Sequence changes in a minibinder against a SpoVG family protein

The target is a septation protein of the SpoVG family, from Bacillales.

Target sequence: MQLQVTEVRINKTNGDTSLKAFASVTFGGAFVVHGVRVIDGKNGLFVTMPSRKVGDGFKDVAHPVSKEFKETLDAAVLAEFKKAQADSEKQQADSEEAA

Starting binder sequence: SPPLTWESFLALLEGLNEGDEESYRKMARFMLALEKQFGKETAEQKWEIVRQFDPEAYEKVKKIAEELS

In silico complex, binder last:
């Protein structure tokens, strides 16, 4: 039985930093992880897992443990981010035309 | 020393875009401090983020960290 990513919700940031968005990822229609991040690196966008503060540092609260599932998770998050990015550009263009 | 937070880590990642020795040394020191306080597993997870952010900088920072350790 293979765990599935069944929903991704994107919450874009202001875009001033390499951190472009947060994502909430639902697995198997049954479990959600909040605070997944979309980062814009030198070779393009990638995904990092949410962290919690531990003392004056930070530690991941969740992560994929297989390469195959990491690739599935990353692909799902990035696909939804790109869709959200396109929707925002269309919404902005529509607003400018209505003026 | 800088706090071992995600915000500091993100700032140091973005600093790698400067491409200079000082930026690499700052990240190396941060990574060594992270390993010392939170162990190898936590440090390896963050090293992977550095590699994904900038693979060439990653190699240079890793070498500096080995020299400092």
């Amino acid at each position: 039985m293979q765990l599935q990513v069944t929903e991704v919700r994107i919450n874009k940031t202001n875009g001033d930093t390499s951190l472009k968005a947060f994502a909430s990822v639902t697995f198997g229609g049954a479990f959600v992880v909040h605070g997944v991040r979309v980062i814009d690196g030198k070779n393009g966008l990638f995904v990092t897992m949410p962290s919690r503060k531990v003392g004056d540092g930070f530690k991941d609260v969740a992560h994929p443990v297989s390469k195959e599932f990491k690739e599935t998770l990353d692909a799902a998050v990035l696909a939804e981010f790109k869709k959200a990015q396109a929707d925002s550009e269309k919404q902005q263009a529509d607003s400018e035309e209505a003026a | 020393s800088p706090p071992l937070t995600w915000e500091s880590f993100l700032a140091l990642l973005e600093g790698l875009n400067e491409g200079d020795e000082e930026s690499y040394r700052k990240m190396a020191r941060f990574m060594l401090a992270l390993e010392k306080q939170f162990g190898k597993e936590t440090a390896e997870q963050k090293w992977e983020i550095v590699r994904q952010f900038d693979p060439e900088a990653y190699e240079k920072v890793k070498k500096i960290a080995e020299e400092l350790s």

All structures and outcomes described here come from computation, and none has been measured.

Trial 1 changes L to M at position 4 and E to I at position 14, and the pair is predicted to be damaging. In the parent sequence, loop residue L4 makes backbone hydrogen bonds with target D56, G57 and F58, while E14, in helix 1, rests against target T17 and S18 and hydrogen bonds to S18. Isoleucine cannot form those side-chain bonds, but the variant has no reliable pose to confirm a cause.

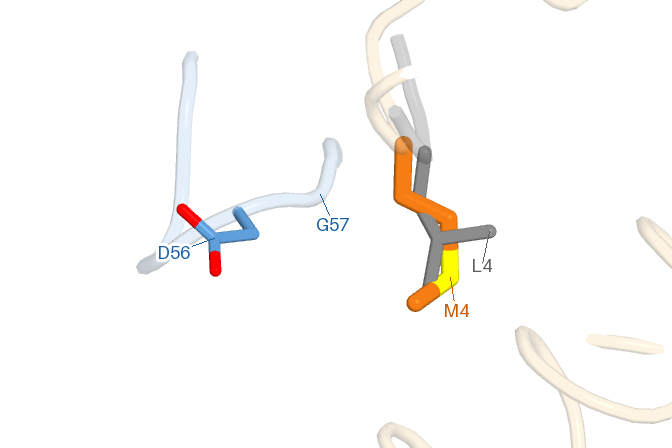
L to M at position 4 near target D56 and G57, with the old side chain gray, the new one orange and target residues blue. Dashes in these pictures mark polar contacts in a single prediction; only those that persist from model to model count as bonds in the text.

Trial 2, T to V at position 5 with W to D at position 6, is predicted to be damaging. Binder T5 only grazes the target, whereas W6, in helix 1, lies against target R37 and F58. No dependable complex emerges, plausibly because a small carboxylate cannot cover the same surface as an indole ring.

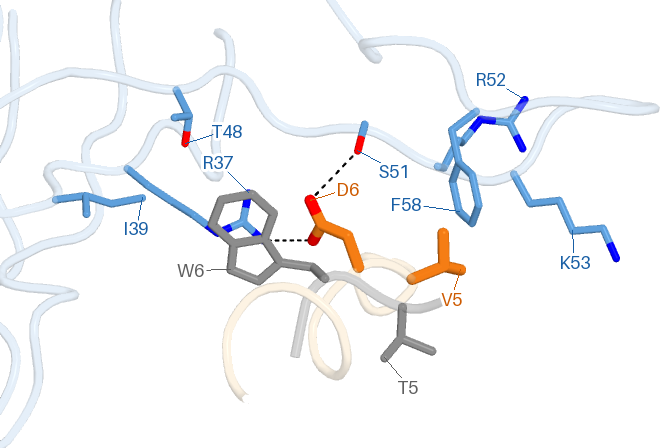
T to V at position 5 and W to D at position 6, near target R37, T48 and F58.

In trial 3, D to V at position 54 alone is predicted to be damaging. This binder loop residue forms a salt bridge with target K42. Valine removes the charge and the binder's placement becomes uncertain, suggesting that the ion pair helps to position it.

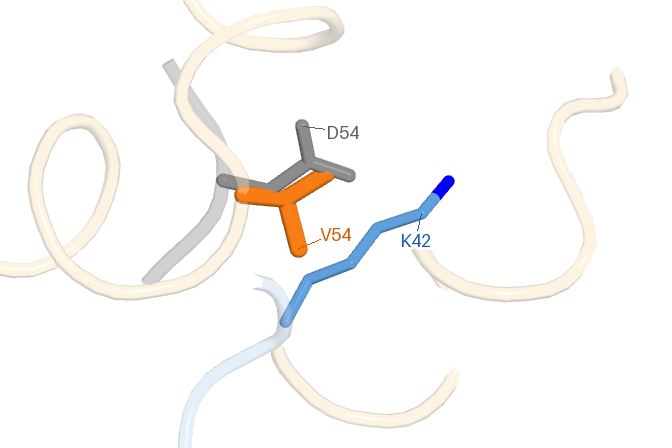
D to V at position 54, beside target K42.

Trial 4 combines T to E at position 5 with E to P at position 14 and is predicted to be strongly damaging. Proline cannot reproduce the hydrogen bonds from binder E14 to target S18 and may distort helix 1. Without a credible pose, the share of each change is unknown.

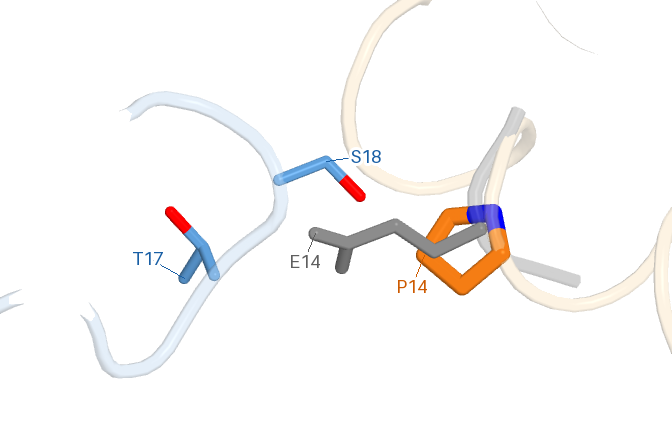
E to P at position 14 near target T17 and S18, with the variant superimposed on the parent's pose.

For trial 5, Q to Y at position 45 and I to E at position 49 are together predicted to be strongly damaging. Both lie in binder helix 3, where Q45 skims target D60 and H63 and I49 sits on target F46 and T48. A charge on that largely nonpolar patch is a likely cost, although the variant's own contacts are unresolved.

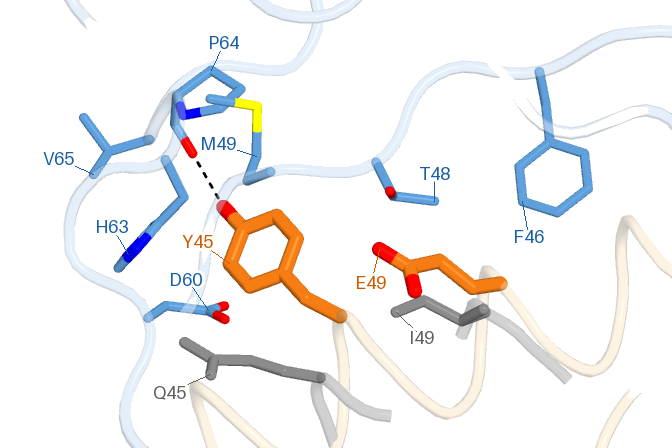
Q to Y at position 45 and I to E at position 49, near target F46, T48, D60 and H63.

Trial 6 changes only F to L at position 53, which is predicted to be strongly damaging. Binder F53, in helix 3, nestles among target S18, I39, G41 and F46, and its backbone bonds to that of target K42. Leucine is also hydrophobic, yet yields no trustworthy pose, so the site appears to need the size or flatness of a ring.

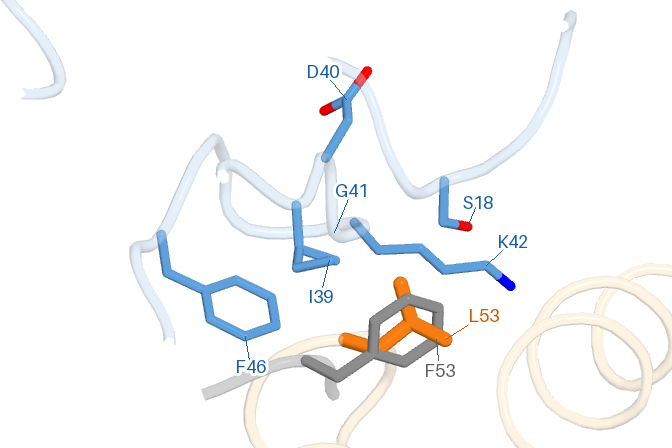
F to L at position 53, among target S18, I39, G41 and F46.

Trial 7 changes F to Y at both positions 38 and 53, and the result is predicted to be advantageous. Binder Y53 keeps the earlier contacts and adds a hydrogen bond to target S18, as its hydroxyl allows. In helix 2, residue 38 shifts from target V54 and G57 to D56. Binder L34 and T42 also reach target F58, and binder K46 bonds to target S51. Neither change can be credited alone, and both enter the parent sequence.

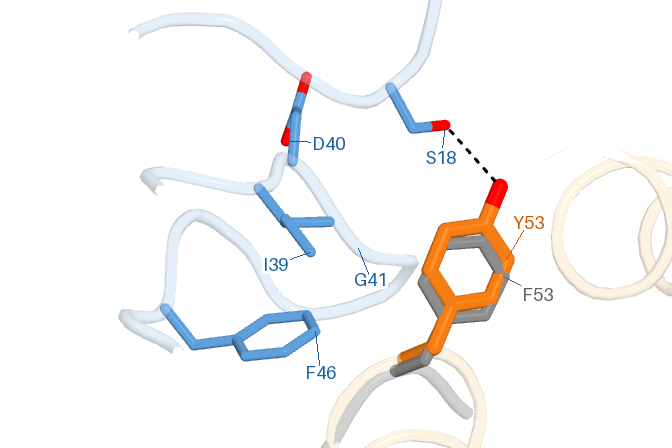
F to Y at position 53, among target S18, I39, G41 and F46.

In trial 8, K to L at position 46 is predicted to be strongly damaging. Binder K46, in helix 3, forms a salt bridge with target D60 and hydrogen bonds to target S51 and the F58 backbone. Leucine retains only the packing on F58, and binder F9 loses touch with that ring. The missing polar contacts probably account for the decline.

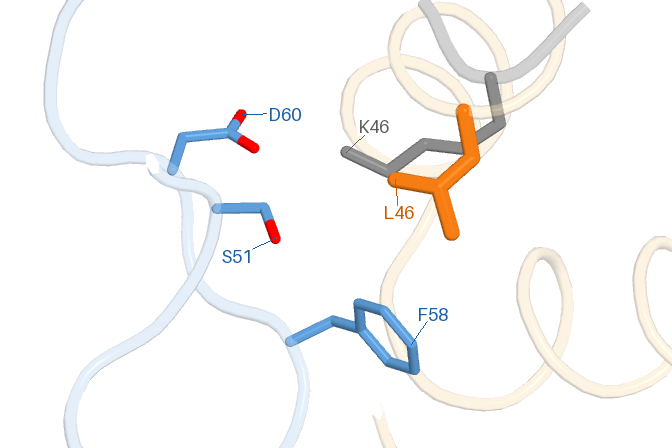
K to L at position 46, near target S51, F58 and D60.

Trial 9 pairs T to A at position 42 with K to Q at position 46 and is predicted to be damaging. Both new binder residues still touch target F58, but the lysine's salt bridge and hydrogen bonds disappear. A new bond from binder Q45 to the target D60 backbone seems insufficient to compensate.

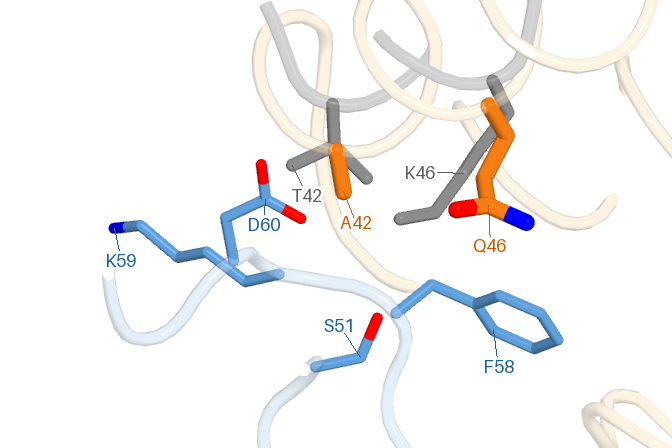
T to A at position 42 and K to Q at position 46, near target S51, F58 and D60.

Trial 10, W to D at position 6 with E to G at position 14, is predicted to be strongly damaging. Binder helix 1 gives up both the ring that meets target R37 and the carboxylate that bonds to target S18. Either loss could explain why no reliable pose is found.

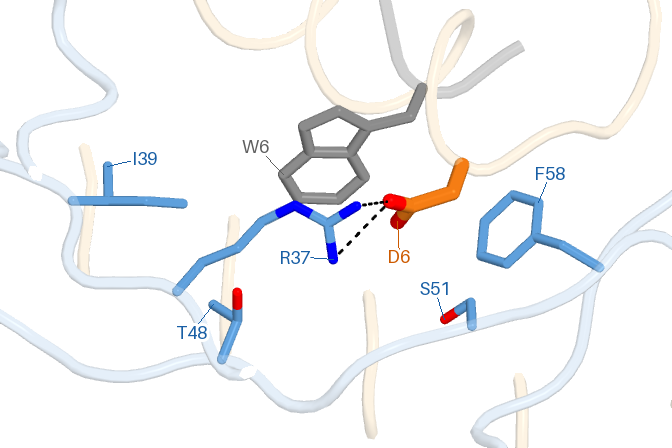
W to D at position 6, near target R37, T48 and F58.

With E to D at position 14 and K to D at position 46, trial 11 is predicted to be strongly damaging. The shorter acid at 14 may fall short of target S18, and the acid at 46 may repel target D60. Both remain inferences, since the binder cannot be placed with confidence.

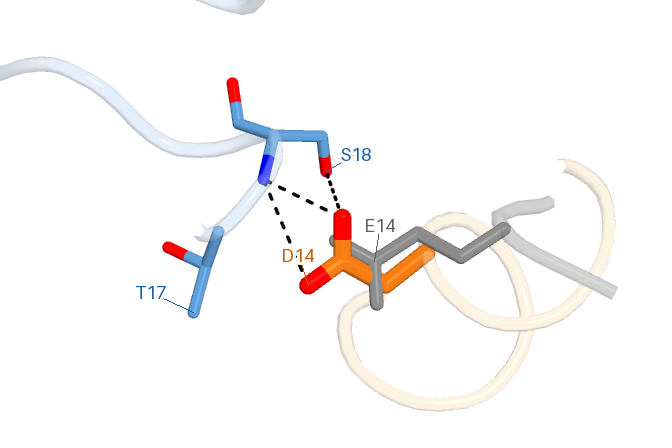
E to D at position 14, near target T17 and S18.

Trial 12 changes Y to Q at position 38 and is predicted to be strongly advantageous. The tyrosine leans on target D56, whereas glutamine hydrogen bonds to the target V54 backbone and lies along G57 and K59. A slimmer side chain apparently fits this turn better. Binder L4 gains packing on target D56, and W6 on target T48. The gain comes even though binder T42 leaves target F58 and K46 loses its hydrogen bonds while keeping its salt bridge. Q38 joins the parent sequence.

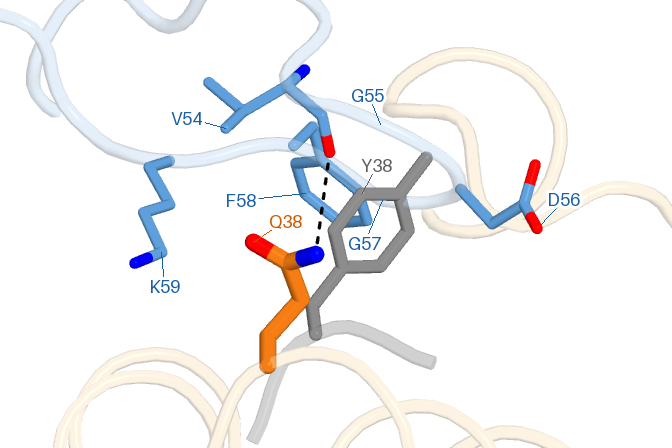
Y to Q at position 38, beside target V54, D56, G57 and K59.

In trial 13, Q to R at position 45 with K to Q at position 46 is predicted to be advantageous. Binder Q46 keeps the packing on target F58 but drops the salt bridge to target D60. R45 takes that bridge over and also packs against and hydrogen bonds to target H63, which Q45 hardly reaches. The contrast with trial 9 suggests that Q46 is acceptable when a neighbor supplies the positive charge. Both changes are carried forward.

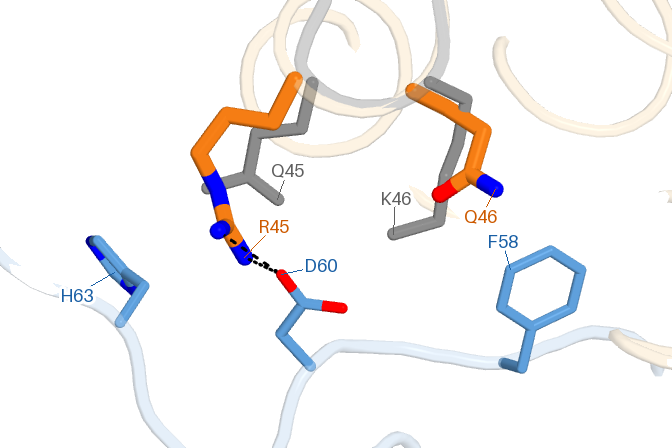
Q to R at position 45 and K to Q at position 46, near target F58, D60 and H63.

Trial 14 changes L to S at position 4 and R to L at position 45, a combination predicted to be strongly damaging. Binder S4 only brushes target D56, where leucine covers D56 and G57. Binder L45 still touches target H63 but loses the hydrogen bond to it and the salt bridge to D60. Either loss may contribute.

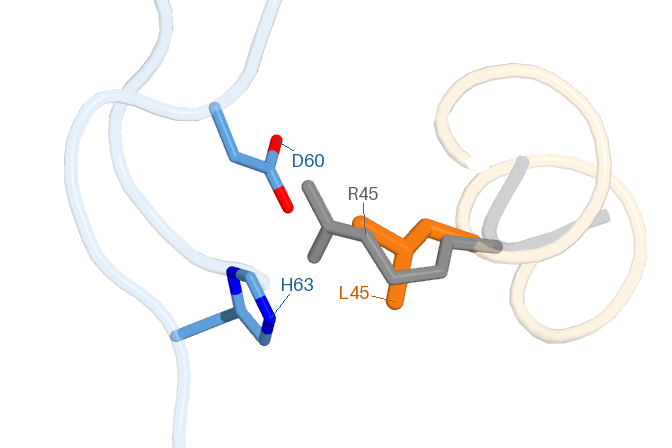
R to L at position 45, near target D60 and H63.

Trial 15, F to L at position 9 with Q to V at position 38, is predicted to be tolerated, performing about as well as the parent sequence, which is retained. Binder L9 sits closer against target F58 than F9 does, while V38 keeps only the contact with target G57 and loses the hydrogen bond to V54. New contacts, including a bond from binder Q46 to target D60, may offset that loss.

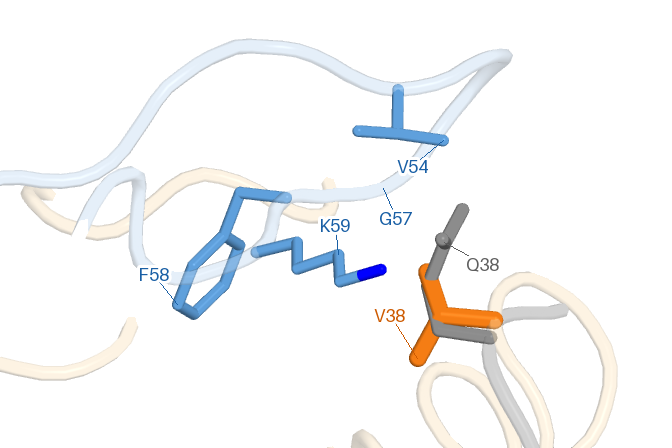
Q to V at position 38, beside target V54, G57 and K59.

For trial 16, E to R at position 14 and Q to L at position 46 are predicted to be strongly damaging. The first puts a longer, oppositely charged side chain beside target S18, and the second removes a polar group near target D60. The pose is too uncertain to separate their effects.

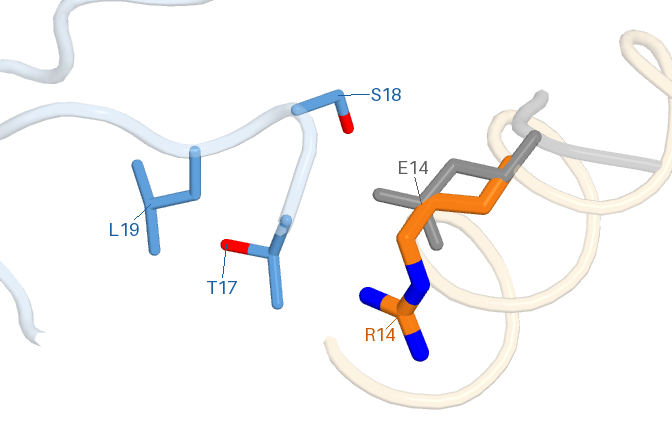
E to R at position 14, near target T17, S18 and L19.

Trial 17 changes E to P at position 14 and L to M at position 34 and is predicted to be strongly damaging. Binder M34, in helix 2, preserves the contact with target F58, but P14 loses the hydrogen bonds to target S18 and scarcely reaches it. Binder Y53 also stops packing on S18, and L4 on target D56 and G57. Proline is the likelier cause, although it is not tested alone.

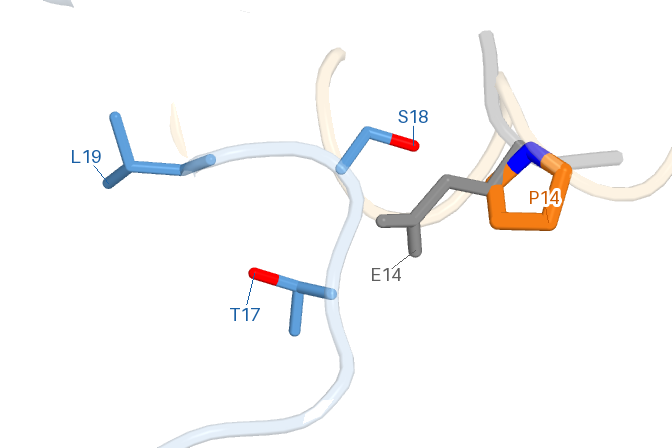
E to P at position 14, near target T17, S18 and L19.

In trial 18, T to W at position 5 with W to Y at position 6 is predicted to be strongly damaging. Binder W5 gains contact with target K53 and F58, but Y6 reaches only target R37, giving up T48 and F58. Binder L4 and Q38 also lose packing on target G57, so the added bulk at 5 does not appear to replace what is lost around it.

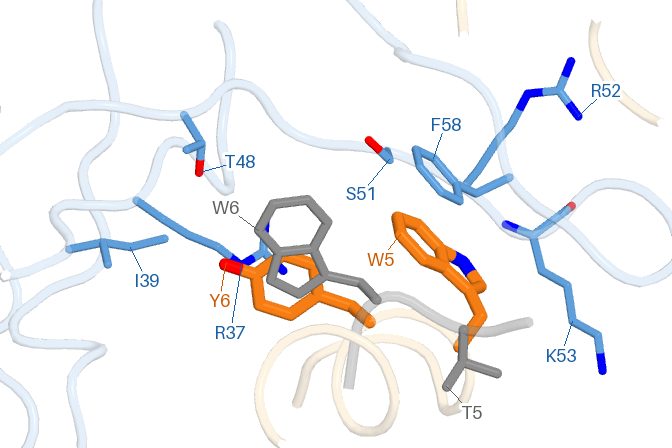
T to W at position 5 and W to Y at position 6, near target R37, T48, K53 and F58.

The best design is the one from trial 13, which differs from the start at Q38, R45, Q46 and Y53. It is predicted to be far better than the starting binder and has a confidently modelled interface.

Final binder sequence: SPPLTWESFLALLEGLNEGDEESYRKMARFMLALEKQQGKETAERQWEIVRQYDPEAYEKVKKIAEELS

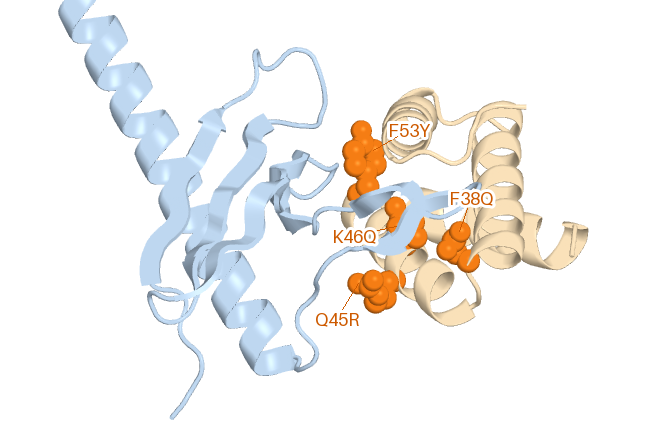
The final complex, with the target pale blue, the binder pale orange and the side chains that differ from the start as orange spheres.

Against this target, the predictions favor a nonpolar core with specific polar contacts around it. Binder W6, F30, L34 and Q46 surround target F58, while I49 and Q52 cover target F46. Position 53 favors an aromatic ring among target S18, I39, G41 and F46, with tyrosine adding a hydrogen bond. Along the target turn from V54 to K59, the favored residues are leucine at binder position 4 and glutamine rather than tyrosine at 38, where valine is tolerated alongside L9.

The predictions also favor an acid at binder position 54 for target K42, a positive charge at 45 or 46 for target D60, and glutamate at 14 for target S18. They disfavor leucine at 53, valine at 54 and any change that leaves target D60 without a positive partner. Replacing binder W6 or E14, or placing an acid at 49, also fares poorly, although these changes are only tested in combination with others.